# A nanobody against the helical face of RelE

The target was the addiction module toxin RelE from the Patescibacteria group, in a sequence that may cover only one domain of the protein.

Target sequence: MEIEYHRNFKKTFRKRDKKIQSRFFERLSVFMENQFHYSLNNHALTGKFKGVRSFDITGDVRVHYEQVGDVIVLINIGTHSELY

The binder was a 120-residue nanobody (VHH), starting from this sequence: EVQVVESGGGLVQPGGSLRLSCAASGFSLSDKYFFMGWYRQAPGNQHERVAIINYRDYTKYPDSVKGRFTISRDNAKNTGYLQMNSLKSEDTAVYYCAALDLSSLRGPYWGQGTQVTVSS

In silico complex, binder last:
């Protein structure tokens, strides 16, 4: 499993405060050990987000990603209202 | 500066064994935000990750090498290893060590690569 950061992810990530950025790296480490660890609440999205998955950073902050083979492409990070 | 340097590649016969080394500098293998990975690339193919390890000795292997390859680390030497057993001709590739820094958005830090050739 390889992690790639989409340009849009980098843009929205830089807008997060340092506490959220640090939490993201903690959650990413969990993701690398077990992509479907229950604490991540990793789930597929539907509708206009078909093909996108979500996992939790905080109660409100999420990461959207796509998986292409063994490559995980992180595409966005934000609160529920920012993402949806 | 984060760097990794591979060594130990060479020519082996099918069924043989080889141990690769990855010397790390600029970070510690005991750092919770770093994974060390081994990758390989044969001509005409994409990179394939063949092993990863982190500070807790979490390891993962694809089915193509599981049971034959073992990643390990020696924190005192800040060096990782890939033990490759029961080698097959399809294991022929350039092998790369990578440091995967999960504390920043930088991509992996790659070594120069070491050639492994499995041929009779």

Residues were numbered sequentially along each chain rather than by an antibody scheme. The site on RelE was mostly helical, comprising K10, F13, S22, F25, E26, L28, S29, V30, M32 and E33, together with Y5 from a strand. It thus offered aromatic and aliphatic side chains alongside acidic ones.

Every structure here was computed, and every outcome was inferred from those models rather than measured. Each mutant was compared with its parent, the best design up to that point, and all substitutions were in the binder.

In the starting model, the binder's CDR1 laid Y33 against target F25 and E26, and F35 against target M32. CDR2 gathered N54, R56 and Y58 around target E33. In CDR3, L102 met target L28, S29 and M32, while L105 met target Y5 and F13. Framework residues Y39 and R49 reached the target's N terminus.

## The aromatic residues of CDR1 and CDR2

Y33F, in CDR1, was predicted to be harmless, ranking about level with the parent. The phenylalanine rested on target F25 and E26 just as the tyrosine had, suggesting that the ring supplied the contact and the hydroxyl was dispensable. In the binder's framework, H47 gained a hydrogen bond to target E2, while Y39 lost its contact with that residue. The starting design remained the parent.

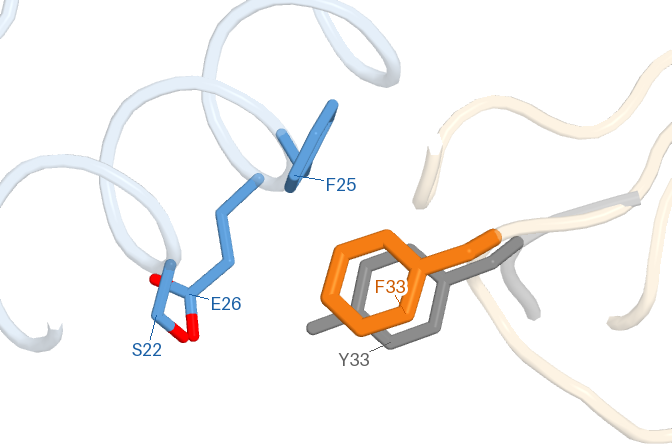
Y33F beside target S22, F25 and E26, with the old side chain in gray, the new one in orange and target residues in blue. Only one of the repeated predictions is pictured each time, with dashes for its possible hydrogen bonds; only those that persist from model to model count as bonds in the text.

The nearby substitution F35Q was predicted to be harmful. In the parent, F35 lay against target M32, a typical pairing of an aromatic ring with methionine's polarizable, nonpolar side chain. The mutant could not be placed reliably on the target, plausibly because a polar amide was a poor replacement for that ring, and it was not kept.

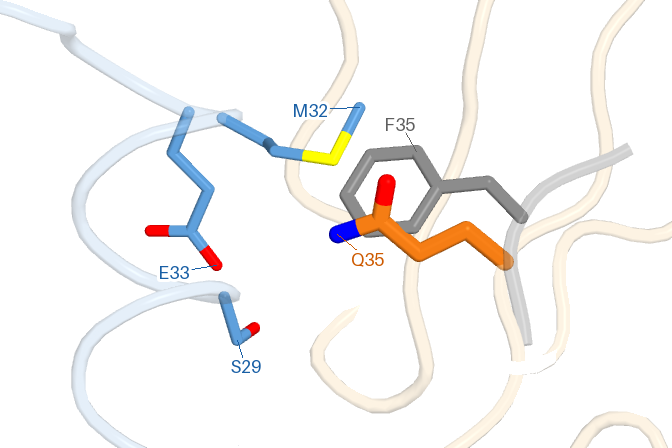
F35Q with target S29, M32 and E33.

In CDR2, Y58N also came out as harmful in the prediction. The tyrosine had lain along target E33 and hydrogen-bonded to its backbone, whereas the asparagine mutant gave no trustworthy arrangement. Although capable of hydrogen bonding, asparagine probably lacked the reach and broad surface of the ring. The parent kept Y58.

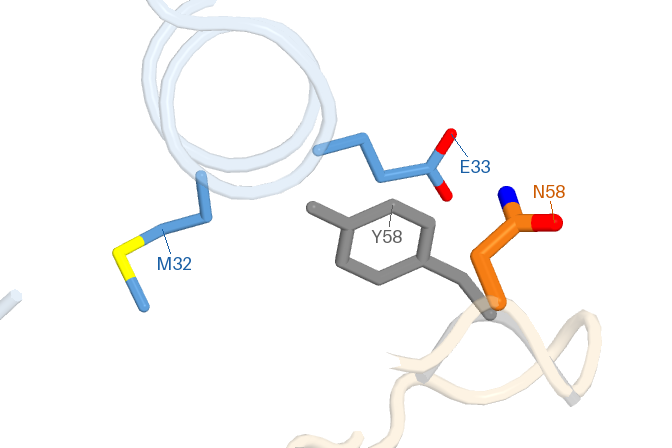
Y58N laid onto the parent's pose, with target M32 and E33.

The prediction for F35H/I52G/L102V was again harmful. Binder F35 had covered target M32, I52 in CDR2 had grazed it, and L102 in CDR3 had spanned target L28, S29 and M32. The mutant's binding mode was uncertain. Each substitution reduced the nonpolar surface around the same methionine, a reasonable explanation for the decline, but their separate effects were unknown.

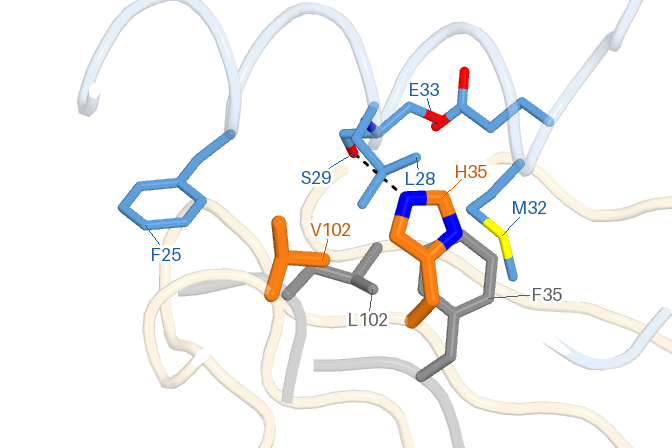
L102V and F35H with target F25, L28, S29, M32 and E33.

Back in CDR1, Y33K was predicted to do harm. A lysine might have seemed a good partner for target E26, but the tyrosine it replaced had packed against both that glutamate and target F25, and no dependable complex emerged without it. Taken with Y33F, this suggested that a flat ring suited the position better than a flexible, charged chain.

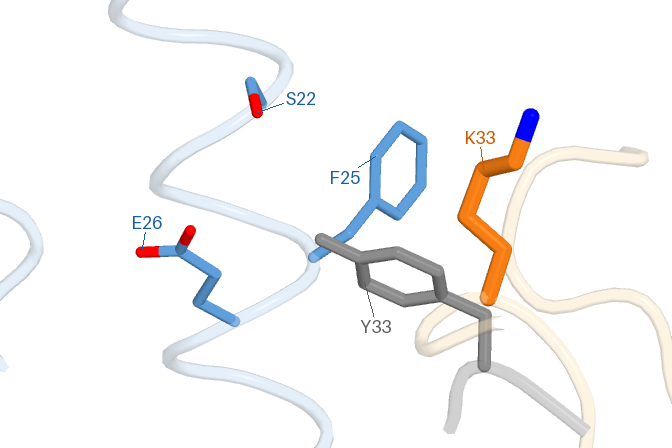
Y33K with target S22, F25 and E26.

## CDR3 and its partners across the site

F35S/R56K/L105V, which altered every CDR of the still unchanged parent, was predicted to be harmful. Binder F35 had contacted target M32, R56 had formed a salt bridge with target E33, and L105 had nestled against target Y5 and F13. The mutant's contacts could not be read with confidence. Lysine preserved the charge, but serine removed a ring and valine shortened a nonpolar side chain; any of the substitutions could have contributed.

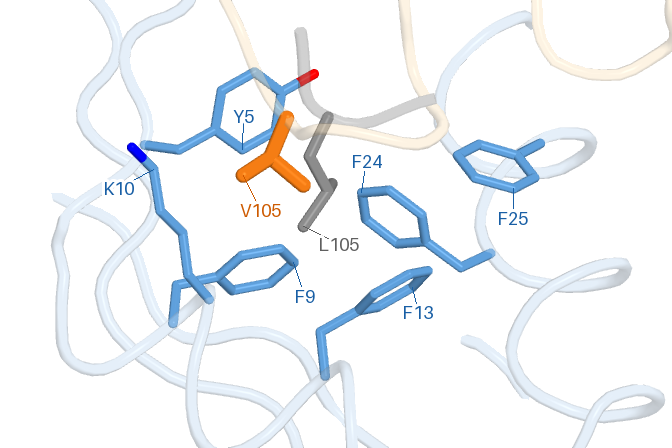
L105V among target Y5, F9, K10, F13, F24 and F25.

Harm was also predicted for F35W/L100P/S104T. In the parent, F35 sat on target M32, L100 in CDR3 only brushed that residue, and S104 had no consistent partner. The mutant found no well-defined placement. Tryptophan may have been too bulky, or proline may have distorted the loop backbone, but the combination could not distinguish these possibilities.

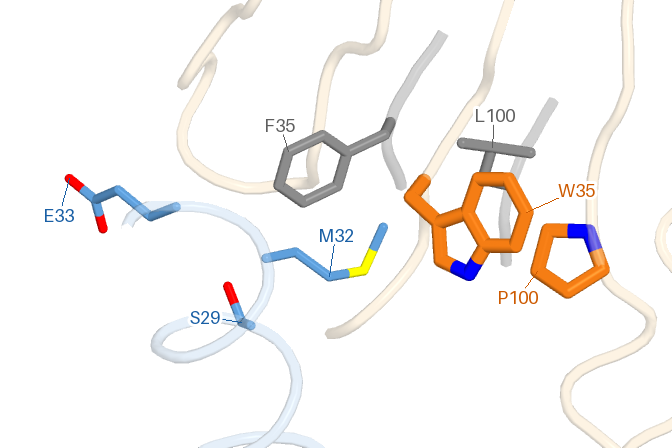
F35W and L100P with target S29, M32 and E33.

S103T, in CDR3, was predicted to be helpful. The serine had scarcely reached target F25, whereas the threonine packed against it. Threonine kept the hydroxyl and added a methyl group, which probably gave the aromatic ring a little more nonpolar surface to rest on. This mutant became the parent.

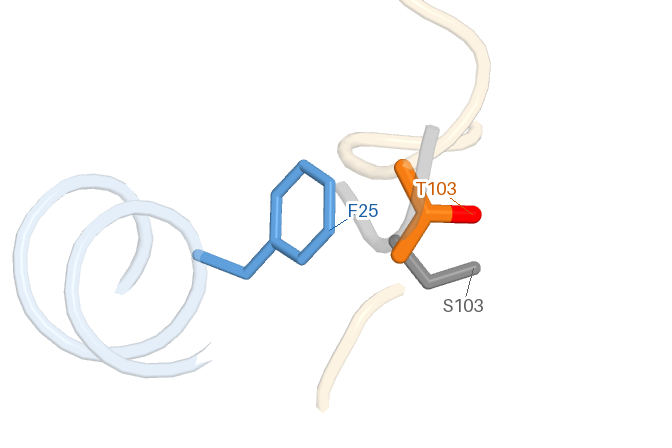
S103T beside target F25.

On that background, Y58W was predicted to be harmless, with no clear change in rank. In this parent, the CDR2 tyrosine simply lay against target E33, without the backbone hydrogen bond seen at the start, and tryptophan did the same. Binder Y33 also picked up a contact with target S29. Either ring seemed able to cover the glutamate, and the parent stayed as it was.

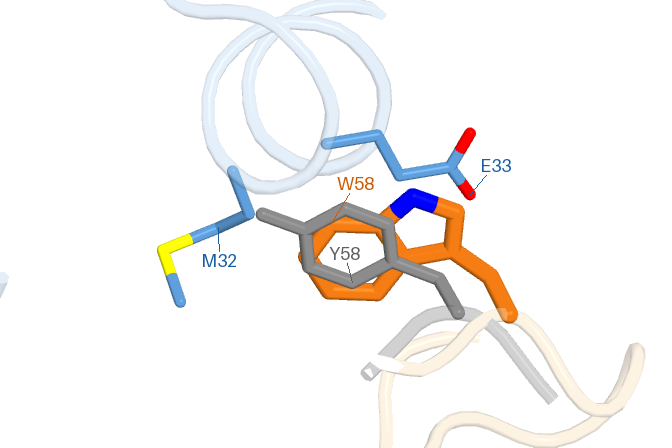
Y58W with target M32 and E33.

Combined as Y33F/Y58W/S104T, substitutions across the CDRs were predicted to help. Binder F33 kept the packing against target F25 and E26, W58 kept that against target E33, and T104, like the serine before it, had no steady contact. The visible gain lay elsewhere, in a salt bridge from binder K32 to target E26.

Y33F and Y58W had each been neutral alone, and S104T was never tested alone, so no single substitution could take the credit. All were carried forward in the new parent.

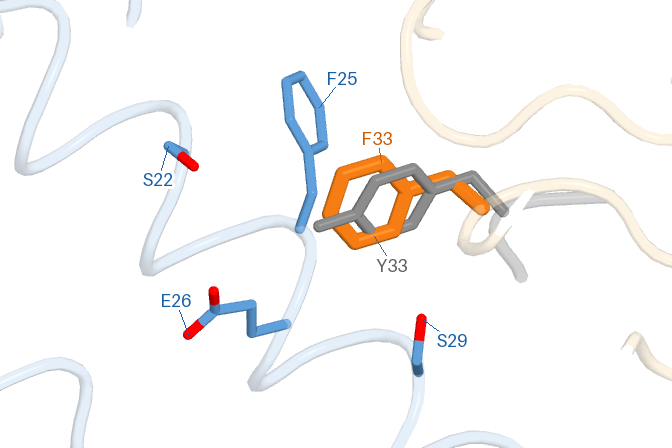
Y33F, from Y33F/Y58W/S104T, with target S22, F25, E26 and S29.

I52L/L100F/L102F was predicted to be very harmful. Binder I52 and L100 had been at the fringe of target M32, while L102 lay on target L28 and S29. Although all the replacements were hydrophobic, the modelling failed to settle on a complex. The larger rings may have crowded the helix, or the altered branching at position 52 may have disturbed CDR2. Nonpolar character alone was evidently insufficient.

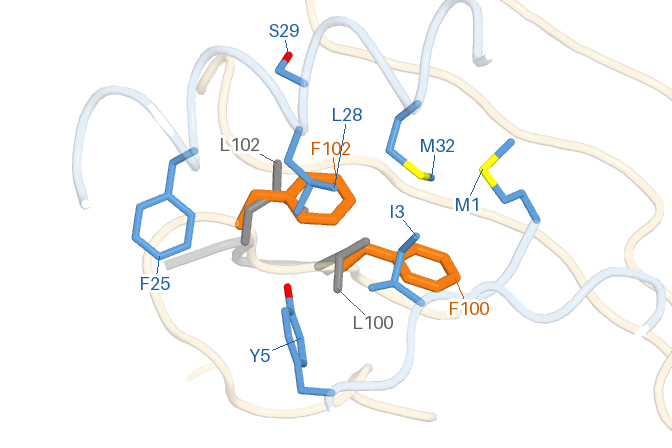
L102F and L100F with target residues including Y5, F25, L28, S29 and M32.

Severe harm was likewise predicted for F33M/T103R/L105I. Each of these binder positions had faced target aromatics: F33 lay on F25 as well as E26, T103 on F25, and L105 on Y5 and F13. No reliable geometry was obtained for the mutant. It had lost a ring, gained a long charged chain beside a nonpolar surface and changed the branching of a leucine, so the cause could not be pinned on one position.

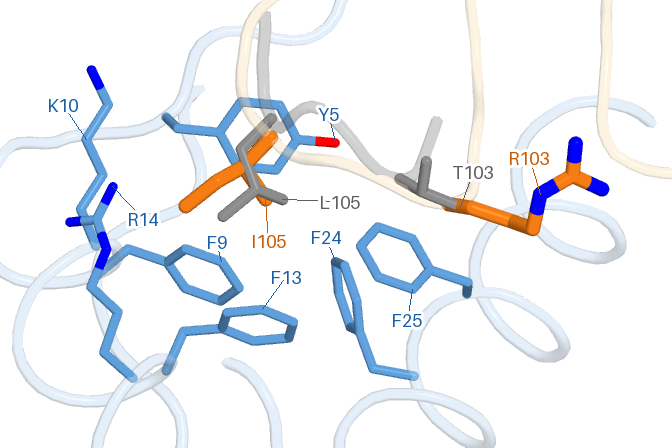
L105I and T103R with target residues including Y5, F13, R14 and F25.

## Side chains facing target E33 and F25

The single CDR2 substitution N54R was predicted to be strongly harmful. The asparagine had hydrogen-bonded to target E33, but the arginine made no lasting contact with the target. The binder shifted, its F35 gained a contact with target S29, and its R56 lost the salt bridge to target E33. Arginine was probably too long for the geometry that asparagine had satisfied, so adding positive charge near a glutamate cost an existing ion pair.

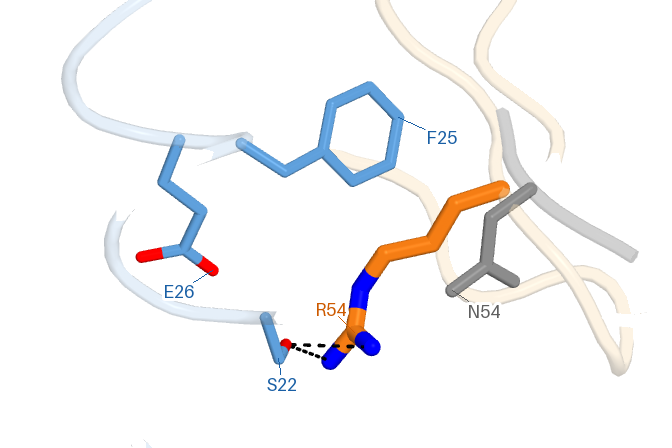
N54R with target S22, F25 and E26, the parent binder laid onto the mutant's pose.

W58Y/L100P/T103S came out as very harmful in the prediction. Binder W58 had lain against target E33, L100 had skimmed target M32 and T103 had met target F25; the mutant's position was left unresolved. Positions 58 and 103 had returned to their starting residues, the latter undoing a helpful substitution. Proline at 100 had now appeared twice in harmful mutants, which made it suspect, although it was never isolated.

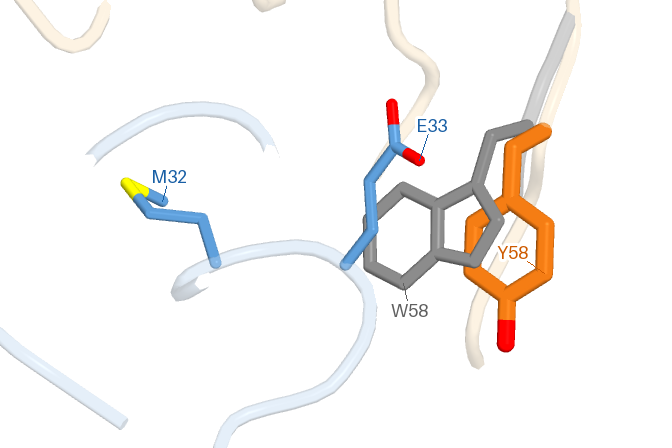
W58Y laid onto the parent's pose, with target M32 and E33.

T103V alone was predicted to do great harm. Valine was close in size and shape to the threonine that had packed on target F25, with a methyl in place of the hydroxyl, yet it yielded no convincing complex. Since serine had also ranked below threonine, the position seemed to need both the methyl and the hydroxyl. The contacts with the target did not explain the hydroxyl's role, though it may have supported the loop's shape.

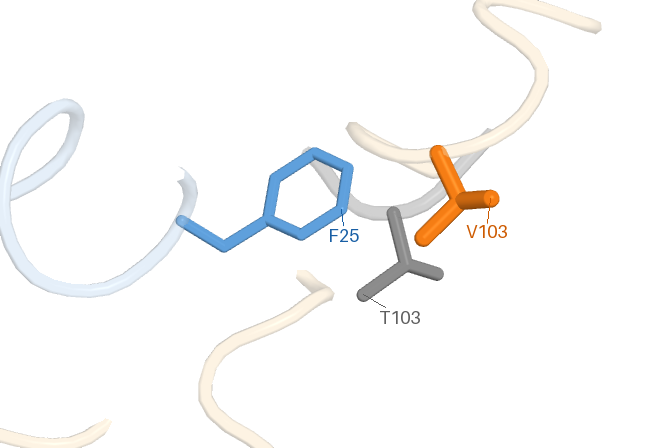
T103V beside target F25.

## The base of CDR3 and neighbouring CDR1

D101L, in CDR3, was predicted to be very helpful. Neither the aspartate nor the leucine made steady contact with the target, and the gains appeared in other loops. Binder F35 now packed against target S29, and binder Y55 both packed against that serine and hydrogen-bonded to it.

The effect therefore seemed indirect. Replacing a carboxylate with a nonpolar side chain may have helped the loops settle together, or removed a charge unfavorable near an acidic helix, but the contacts established neither mechanism. This mutant became the parent.

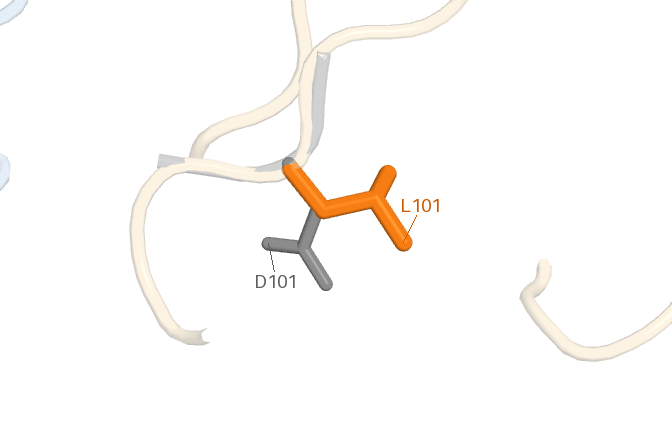
D101L, with no target residue close enough to be drawn.

Next door, L100M was predicted to be harmful. In this parent L100 packed against target M32, whereas the methionine hardly reached it. Binder K32 also lost its salt bridge to target E26, and binder L102 lost its contact with target F25. The branched leucine may have held this part of the interface in place better than a more flexible chain, and it was retained.

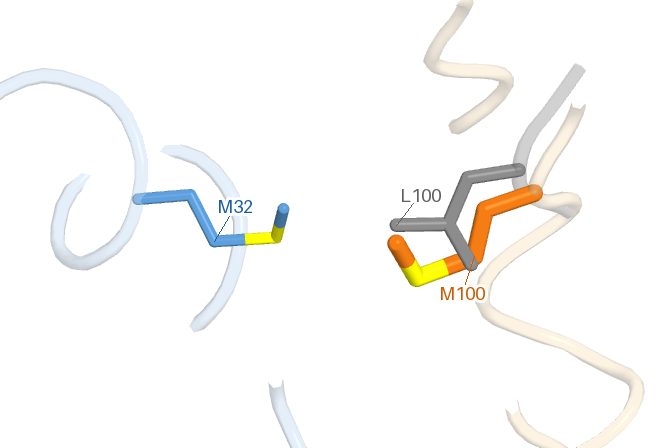
L100M beside target M32.

For F33M, in CDR1, the predicted harm was large. Phenylalanine had covered both target F25 and E26, while methionine kept only F25. The salt bridge from binder K32 to target E26 disappeared, as did the contact between binder L102 and target F25. With tyrosine and phenylalanine comparable, and lysine and methionine both harmful, position 33 appeared to require an aromatic ring.

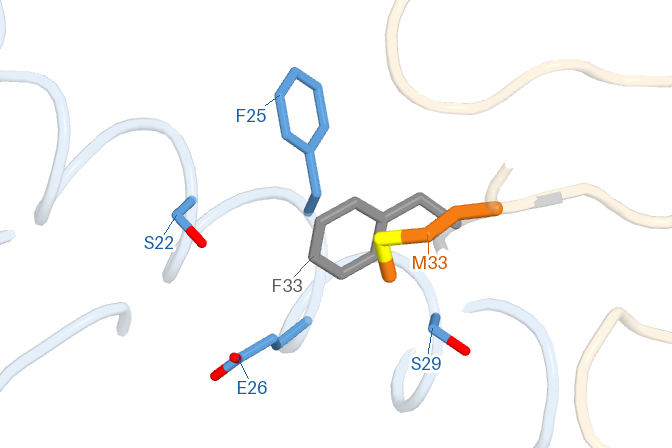
F33M with target S22, F25, E26 and S29.

## The interface as a whole

The best design was the D101L mutant, which differed from the start by Y33F/Y58W/D101L/S103T/S104T. It ranked far above the starting design, and its interface was predicted with confidence.

Final sequence: EVQVVESGGGLVQPGGSLRLSCAASGFSLSDKFFFMGWYRQAPGNQHERVAIINYRDWTKYPDSVKGRFTISRDNAKNTGYLQMNSLKSEDTAVYYCAALLLTTLRGPYWGQGTQVTVSS

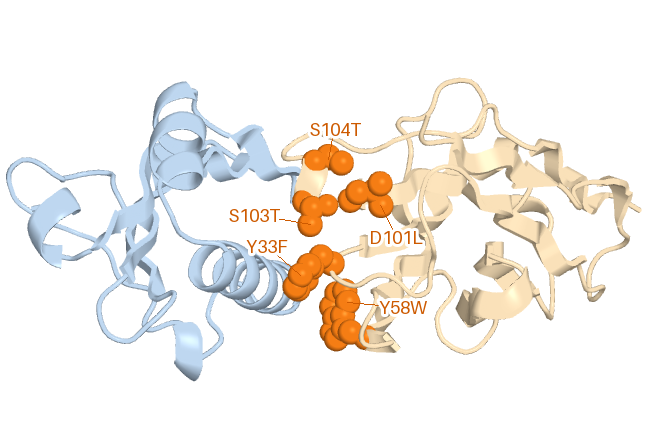
The whole final complex, with the target in pale blue, the binder in pale orange and the side chains that differ from the start as orange spheres.

The predictions favored a closely fitted, largely nonpolar cover for the target's F25, L28 and M32. On the binder, this meant an aromatic ring at 33, phenylalanine at 35, leucine at 100 and, specifically, threonine at 103. Leucines at 102 and 105 completed the surface, the latter reaching target Y5 and F13, although both had been varied only in combinations. Leucine was strongly preferred to aspartate at 101, even without a steady contact of its own.

Around that surface, the favored design paired binder K32 with target E26 and binder Y55 with target S29. It met target E33 with a short hydrogen-bonding asparagine at 54, an arginine at 56 and a broad ring, tyrosine or tryptophan, at 58.

The predictions disfavored trading the rings at 33, 35 or 58 for polar or flexible chains, and likewise arginine at 54, methionine at 100 and valine at 103. Proline at 100 and bulkier rings at 35, 100 or 102 also looked risky, on the weaker evidence of combined substitutions. Across this site, the models rewarded side chains that matched the target in length and shape as well as in chemistry.